# Tuning an antibody Fv against a LexA DNA-binding domain

The target is a LexA repressor DNA-binding domain-containing protein from Domibacillus: MLKQLSARQQKMLLYINEFVRTKNYPPTIREIGEAVELKSASTVKGHLDRLKESGYVTWEDRKPRTLRVTEKFIL

The starting Fv, numbered sequentially along each chain, is: VH: QVQLVQSGAEVKKPGESVKVSCKASGYTFTDYTMHWVRQAPGQGLEWMGWIIPNNGDTQYNEKFKGRVTITADKSTSTAYMELSSLRSEDTAVYYCARYGVDDSYWGQGTTVTVSS VL: DIQMTQSPSSLSASVGDRVTITCKASQNILILVAWYQQKPGKAPKLLISSANTLQSGVPSRFSGSGSGTDFTLTISSLQPEDFATYFCQQLLKSTWTFGQGTKVEIK

Modelled complex:
Amino acid sequence: MLKQLSARQQKMLLYINEFVRTKNYPPTIREIGEAVELKSASTVKGHLDRLKESGYVTWEDRKPRTLRVTEKFIL
Amino acid sequence: QVQLVQSGAEVKKPGESVKVSCKASGYTFTDYTMHWVRQAPGQGLEWMGWIIPNNGDTQYNEKFKGRVTITADKSTSTAYMELSSLRSEDTAVYYCARYGVDDSYWGQGTTVTVSS
Amino acid sequence: DIQMTQSPSSLSASVGDRVTITCKASQNILILVAWYQQKPGKAPKLLISSANTLQSGVPSRFSGSGSGTDFTLTISSLQPEDFATYFCQQLLKSTWTFGQGTKVEIK
């Protein structure tokens, strides 16, 4: 299951999970991009959309800062 | 620049406790998990536990079952590891380490010697 | 817990040799492995993160590879200052586990 993720997606999940654990709120698109060396917000969003489709992250549409890693990764 | 500076070496007797400090500088202390790892002479690295300084949450290696307590003082940016009921096999170098994706920073180590 | 098994436990090599150290995880850890160098009396020094990301200031003769369960640290041309012990570490779980170490001795 986990081996179907790209290296960058794996770093994204680890970063998002650790950020939420330590700060109690999710990182922004910009913060994620900086952590995984992606300058384009649309590229970051594209990766997040694919991670959501695969069930690794979730968020509430039109609500800011609701991004979180699901149990599929953290289990 | 990130620095983790640990307290000095300790010599203890079996049954006593030791508390090692780790003062952080060069980063926002509450943004990162702090880990504690030890290394017995001639041996590998053994994870002891972590603390999230922002909220005080901890997780410990079950091997130590209630003998280890990890705390953090946000006002001084200092983490602590206390190991109680010391045994001779607790003789080791104790390290603090800051976790980050694609980085890690380690303290210089604190030698704890437990002998009768 | 995720077990990390290193091999070999020790090796002897000559200056200029290519050295390969392997680490096997007991389960899929993606690319989430780090490699450390440790010299006597010193803290571990991070060399490689995320399987193949070379840390700043680490000589380019060091490289890492692998994903899933099998990982390799390579020193392309061993130098006298590379005499040290090397450890792998899994970073998938916050309950850190390390390989037992590989001592590299210069012939």

Every structure and every effect of a mutation described here comes from computation, not measurement.

## Trial 1: VL I31S

VL Ile31, in CDR-L1, rests against the target's helical Ala7 and Gln10, with a backbone hydrogen bond to Gln10. What is the predicted verdict on I31S?

Prediction: Very unfavorable, with much weaker binding. No reliable bound arrangement emerges. Serine keeps the backbone groups, so the likely problem is lost nonpolar bulk. The starting design remains the parent sequence, the best so far.

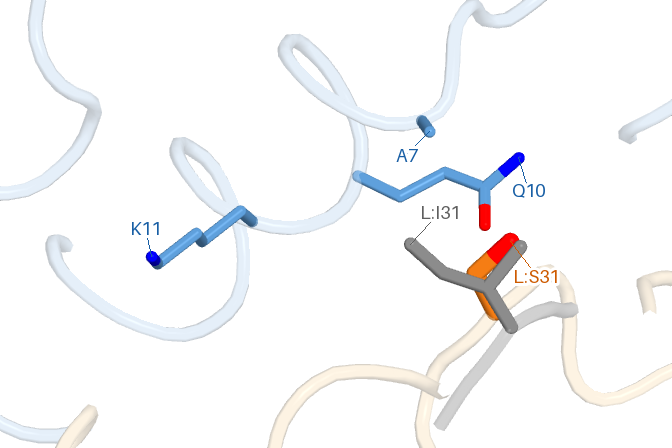
VL I31S beside target Ala7, Gln10 and Lys11, with the old side chain gray, the new one orange and target residues blue. These views use one predicted model apiece and draw its polar contacts as dashes; the description keeps to bonds found in a majority of the models.

## Trial 2: VH N54E, VH V101Y, VL S50W

VH Asn54 hydrogen-bonds to the backbone of target Thr22, VH Val101 lies against Leu14 and Tyr15, and VL Ser50 grazes Lys11. If these mutations were the only differences from the parent sequence, would predicted binding stay the same?

Prediction: No, it would fall sharply. The complex cannot be placed with confidence. Glutamate lacks asparagine's hydrogen-bond donor, and two large rings may crowd the helix, but no mutation can be blamed individually.

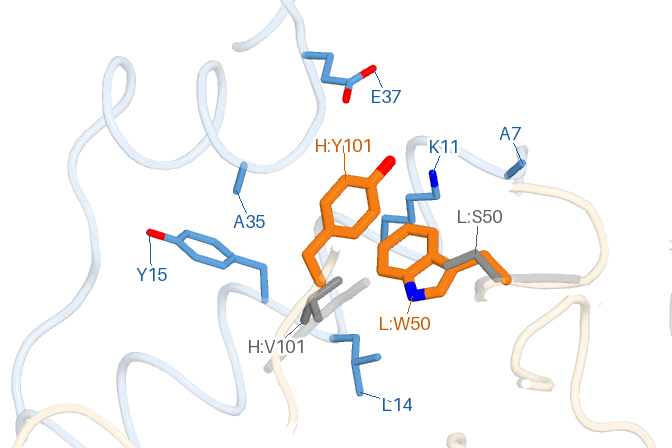
VH V101Y and VL S50W, overlaid on the parent's pose, near target Lys11, Leu14 and Tyr15.

## Trial 3: VH M34I, VH P53V, VL L30F

VH Met34 and Pro53 have no lasting contact with the target, while VL Leu30 meets its Gln10 and Phe73. Are these mutations expected to strengthen or weaken the complex?

Prediction: Neither. Phe30 additionally reaches target Leu5, the new VH residues still make no lasting contact, and VH Asp102 stops packing against Lys11. Small gains and losses may cancel. The parent sequence stays.

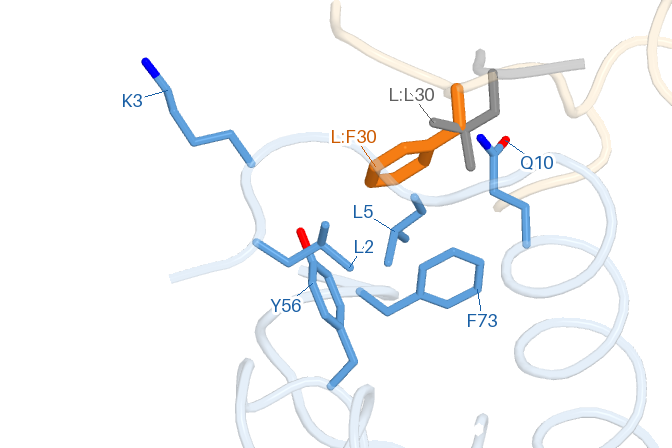
VL L30F with target Leu5, Gln10, Tyr56 and Phe73.

## Trial 4: VL I31Y

Here a large aromatic replaces VL Ile31, the residue lying against target Ala7 and Gln10. What is the predicted verdict on I31Y?

Prediction: Strongly unfavorable, with no dependable binding pose. Since serine also fares badly, this spot probably needs a compact nonpolar side chain, and tyrosine may be too large to sit against the helix.

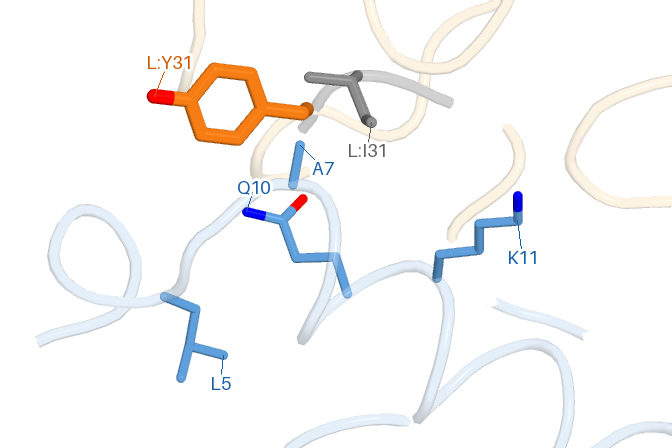
VL I31Y near target Ala7, Gln10 and Lys11.

## Trial 5: VH D31L, VH W50D, VH D102W

VH Asp31 and Asp102 form salt bridges with target Lys23 and Lys11, respectively, and VH Trp50 brushes Arg21. With only these three mutations, would predicted binding hold steady?

Prediction: No, it would drop steeply, and the docking becomes uncertain. Stripping both lysines of their charged partners is a plausible cause, though losing the bulk of Trp50 could also matter.

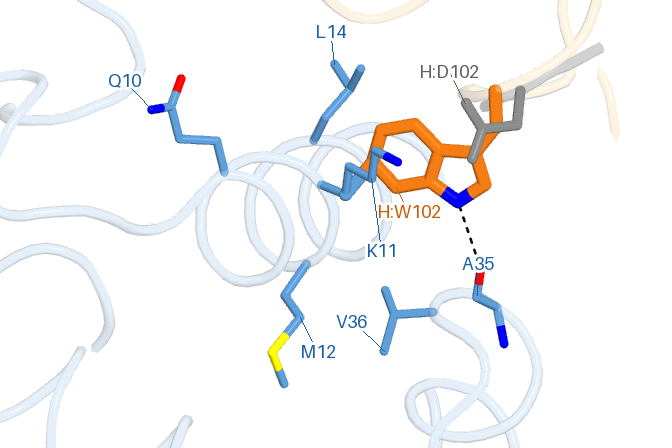
VH D102W near target Gln10, Lys11 and Leu14.

## Trial 6: VH I52L

VH Ile52, in CDR-H2, nestles against target Arg21 and Thr22. Should I52L strengthen or weaken the modelled complex?

Prediction: It weakens it greatly, leaving no trustworthy pose. Leucine matches isoleucine in size and hydrophobicity but branches one carbon farther from the backbone, which suggests that exact shape matters here.

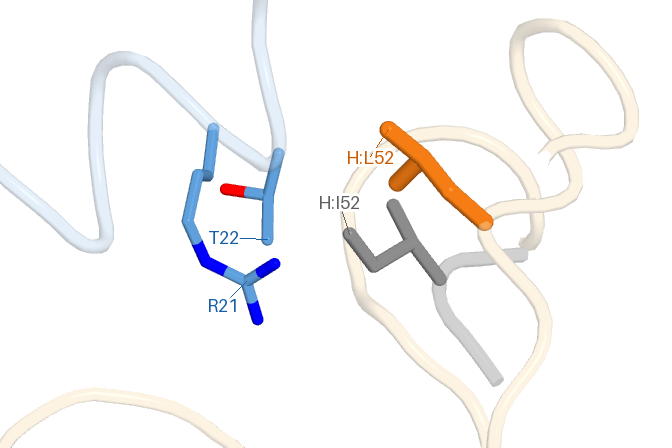
VH I52L beside target Arg21 and Thr22.

## Trial 7: VH T30N

VH Thr30, in CDR-H1, only skims target Thr22. What is the predicted verdict on T30N?

Prediction: Indifferent, with no real change in binding. Asn30 is just as marginal a contact, so exchanging small polar residues at this edge probably matters little. Thr30 is retained.

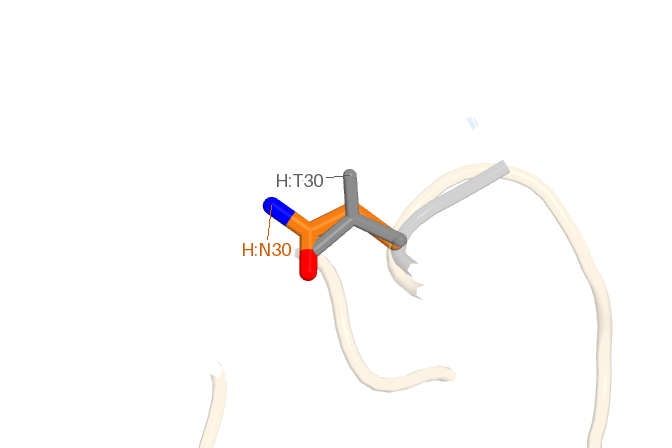
VH T30N, with no target residue close enough to be drawn.

## Trial 8: VH Y99K

VH Tyr99, in CDR-H3, leans on target Glu18. If Y99K were the only difference, would predicted binding remain the same?

Prediction: Yes, roughly. Lysine could in principle pair with the glutamate, but it makes no persistent target contact. The tyrosine's packing therefore seems dispensable, although the parent sequence keeps it.

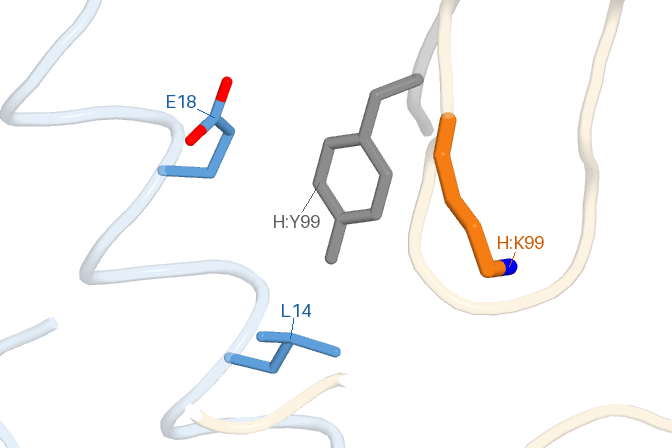
VH Y99K near target Leu14 and Glu18.

## Trial 9: VH D31I, VL S50G, VL S94Y

VH Asp31 pairs with target Lys23 and makes a backbone hydrogen bond to Thr22. VL Ser50 and Ser94 lightly touch Lys11 and Arg21, respectively. Is this combination expected to strengthen or weaken the complex?

Prediction: It weakens it severely, and no clear binding mode remains. As in trial 5, the Lys23 salt bridge is removed, but a flexible glycine or a bulky tyrosine could equally be responsible.

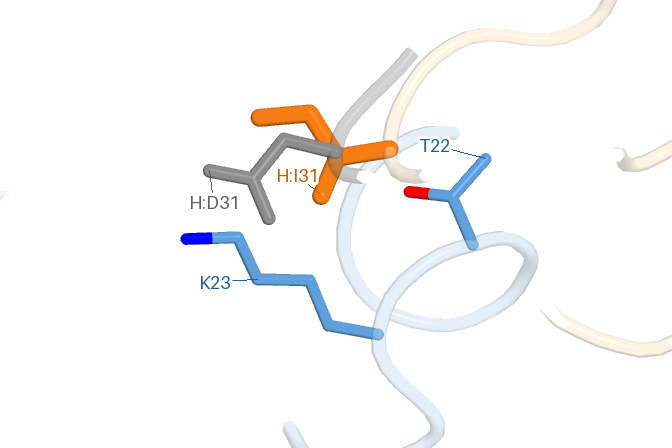
VH D31I beside target Thr22 and Lys23.

## Trial 10: VL L30W, VL I31V, VL S94T

VL Leu30 contacts target Gln10 and Phe73, Ile31 covers Ala7 and Gln10, and Ser94 just reaches Arg21. What is the predicted verdict on this trio?

Prediction: Favorable, with stronger binding. Trp30 spreads across target Leu5, Gln10, Tyr56 and Phe73 and hydrogen-bonds to the Phe73 backbone, which the phenylalanine ring of trial 3 cannot do. Val31 preserves isoleucine's contacts, and Thr94 settles against Arg21. Elsewhere, VL Leu92 gains target Ile74, while VH Val101 loses Leu14.

The tryptophan's broad ring and NH donor offer an appealing explanation, but the mutations are not tested separately. All three enter the parent sequence.

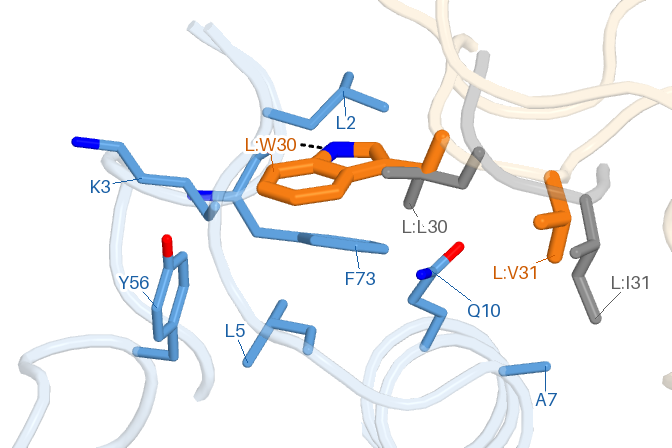
VL L30W and I31V with target Leu5, Ala7, Gln10, Tyr56 and Phe73.

## Trial 11: VL S50I

VL Ser50, in CDR-L2, has only glancing contact with target Lys11. If S50I were the only difference from the new parent sequence, would predicted binding remain the same?

Prediction: No, it would increase. Ile50 presses against Lys11, probably exploiting the nonpolar stem of the lysine. The interface also adjusts: VH Val101 trades Lys11 for Leu14 and VH Tyr99 meets Glu18, while VL Val31 stops packing against Gln10 and VH Thr33 loses a hydrogen bond to Arg21. S50I is carried forward.

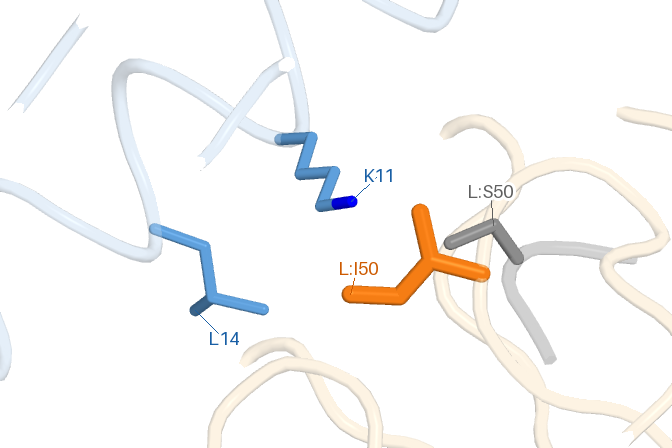
VL S50I beside target Lys11 and Leu14.

## Trial 12: VH N54P, VL L91V, VL L92F

VH Asn54 bonds to the backbone of target Thr22. In CDR-L3, VL Leu91 grazes Leu14, and Leu92 lies against Phe73 and Ile74. Should these mutations strengthen or weaken the modelled complex?

Prediction: They weaken it drastically, and the pose becomes unreliable. Proline cannot donate asparagine's hydrogen bond and may distort CDR-H2, while the VL changes may spoil the hydrophobic fit. Their effects cannot be separated.

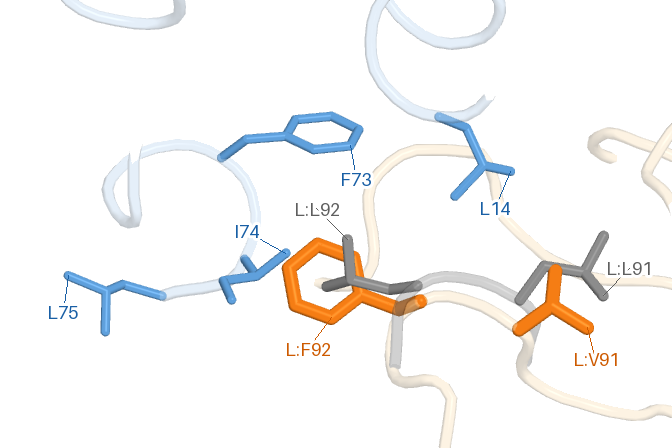
VL L91V and L92F, overlaid on the parent's pose, near target Leu14, Phe73 and Ile74.

## Trial 13: VH D31Y, VH T33R, VH Y99L

VH Asp31 forms its salt bridge with target Lys23, Thr33 hydrogen-bonds to Glu18, and Tyr99 rests on that same glutamate. What is the predicted verdict on these mutations?

Prediction: Unfavorable, with weaker binding. Tyr31 keeps the backbone bond to Thr22 and still touches Lys23, but the charge pair is gone. Arg33 forms a salt bridge with Glu18 yet sits near the positive Arg21, and Leu99 makes no lasting contact.

Among other shifts, VH Asp57 pairs with target Arg21 while VL Thr94 lets go of it. The new salt bridges apparently cannot offset the repulsion and lost interactions.

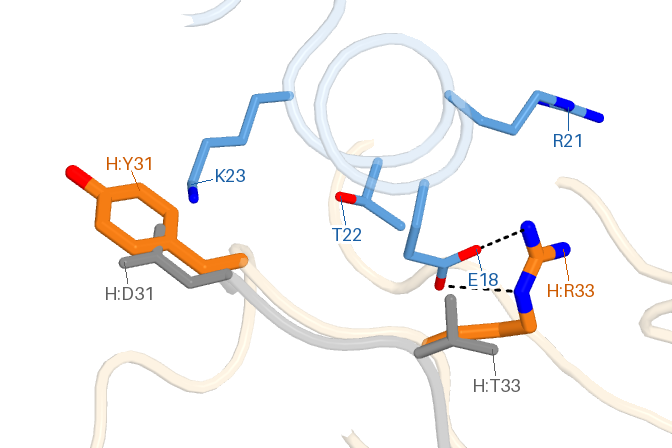
VH D31Y and T33R with target Glu18, Arg21, Thr22 and Lys23.

## Trial 14: VH I52P

VH Ile52 still spans target Arg21 and Thr22. With I52P alone, would predicted binding be unchanged?

Prediction: No, it would decrease. Pro52 holds Thr22 but loses Arg21, and new hydrogen bonds from VH Thr33 to Glu18 and VH Asn55 to target Asn24 do not compensate. Together with leucine's result, this suggests that isoleucine's particular shape suits the site.

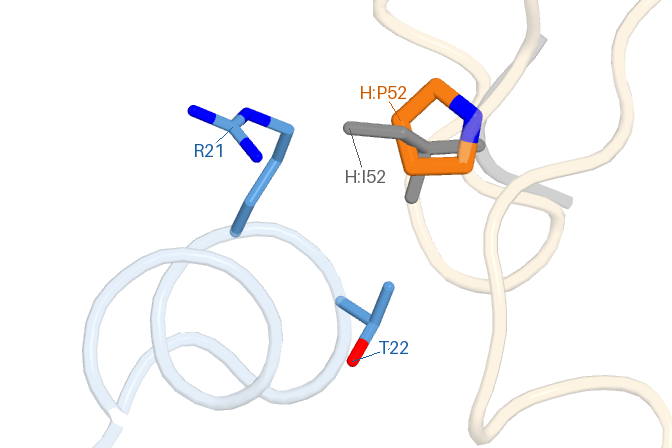
VH I52P beside target Arg21 and Thr22.

## Trial 15: VL V31Q

VL Val31 touches target Ala7 and makes the backbone hydrogen bond to Gln10. Is V31Q expected to strengthen or weaken the complex?

Prediction: It weakens it. Gln31 keeps that bond and adds packing and side-chain hydrogen bonding with Gln10, but gives up Ala7. Compact nonpolar cover for the alanine seems worth more than extra polar bonding, consistent with the serine and tyrosine results.

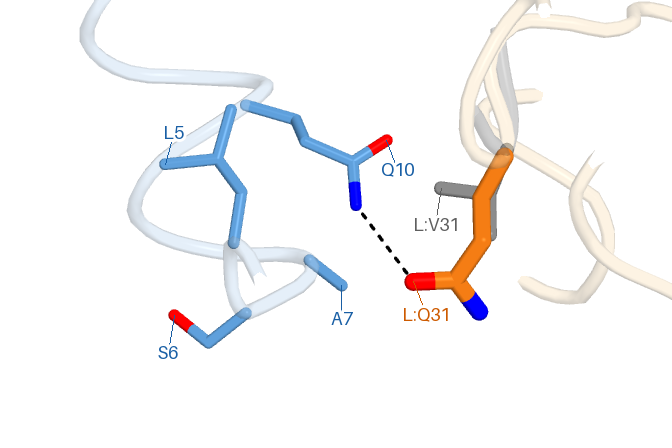
VL V31Q near target Ala7 and Gln10.

## Trial 16: VH Y32D

VH Tyr32, in CDR-H1, makes only faint contact with target Thr22. What is the predicted verdict on Y32D?

Prediction: Very unfavorable, with no well-defined complex. So slight a contact does not explain the loss. The ring may support the surrounding loops, or aspartate may be repelled by target Glu18.

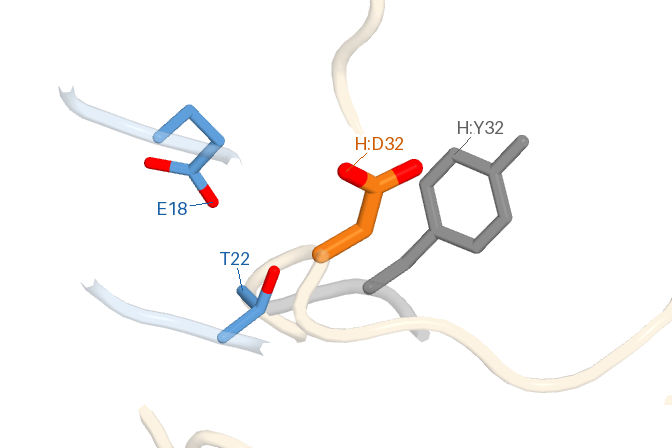
VH Y32D, overlaid on the parent's pose, near target Glu18 and Thr22.

## What this target wants

The best design comes from trial 11 and carries VL L30W, I31V, S50I and S94T, with VH unchanged. It has a confidently modelled interface and is predicted to bind far better than the starting Fv.

Its sequence is: VH: QVQLVQSGAEVKKPGESVKVSCKASGYTFTDYTMHWVRQAPGQGLEWMGWIIPNNGDTQYNEKFKGRVTITADKSTSTAYMELSSLRSEDTAVYYCARYGVDDSYWGQGTTVTVSS VL: DIQMTQSPSSLSASVGDRVTITCKASQNIWVLVAWYQQKPGKAPKLLISIANTLQSGVPSRFSGSGSGTDFTLTISSLQPEDFATYFCQQLLKTTWTFGQGTKVEIK

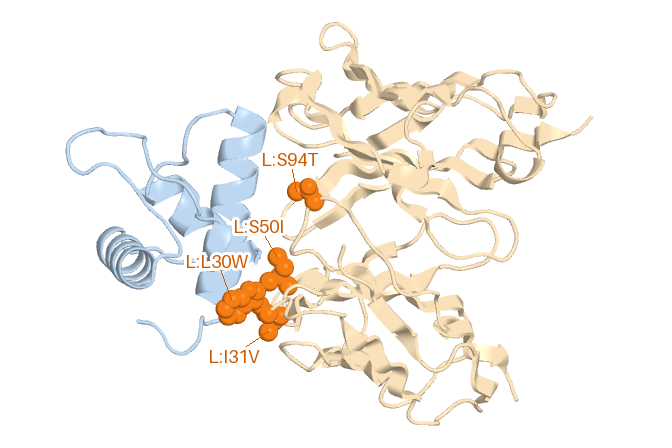
The final complex, with the target pale blue, the binder pale orange and the side chains that differ from the start as orange spheres.

On VL, the predictions favor well-fitted nonpolar surface. Position 31 suits isoleucine or valine against target Ala7, and position 50 suits isoleucine against Lys11. Tryptophan at 30, covering Leu5, Gln10, Tyr56 and Phe73, and threonine at 94, against Arg21, are favored as part of a set with Val31. VL Leu32 and Leu92 extend the hydrophobic cover over Leu14, Phe73 and Ile74.

On VH, they favor keeping Ile52 against target Arg21 and Thr22, along with Tyr32. Asp31 and Asp102 offer negative charge to Lys23 and Lys11, Thr33 and Asn54 hydrogen-bond to Glu18 and the Thr22 backbone, and Val101 covers Leu14. These five appear worth keeping, although each is replaced only alongside other mutations. VH positions 30 and 99 tolerate asparagine and lysine without gain.

The predictions disfavor polar or bulky residues at VL 31, leucine or proline at VH 52, aspartate at VH 32, and combinations that remove the lysines' acidic partners or bring positive charge close to target Arg21.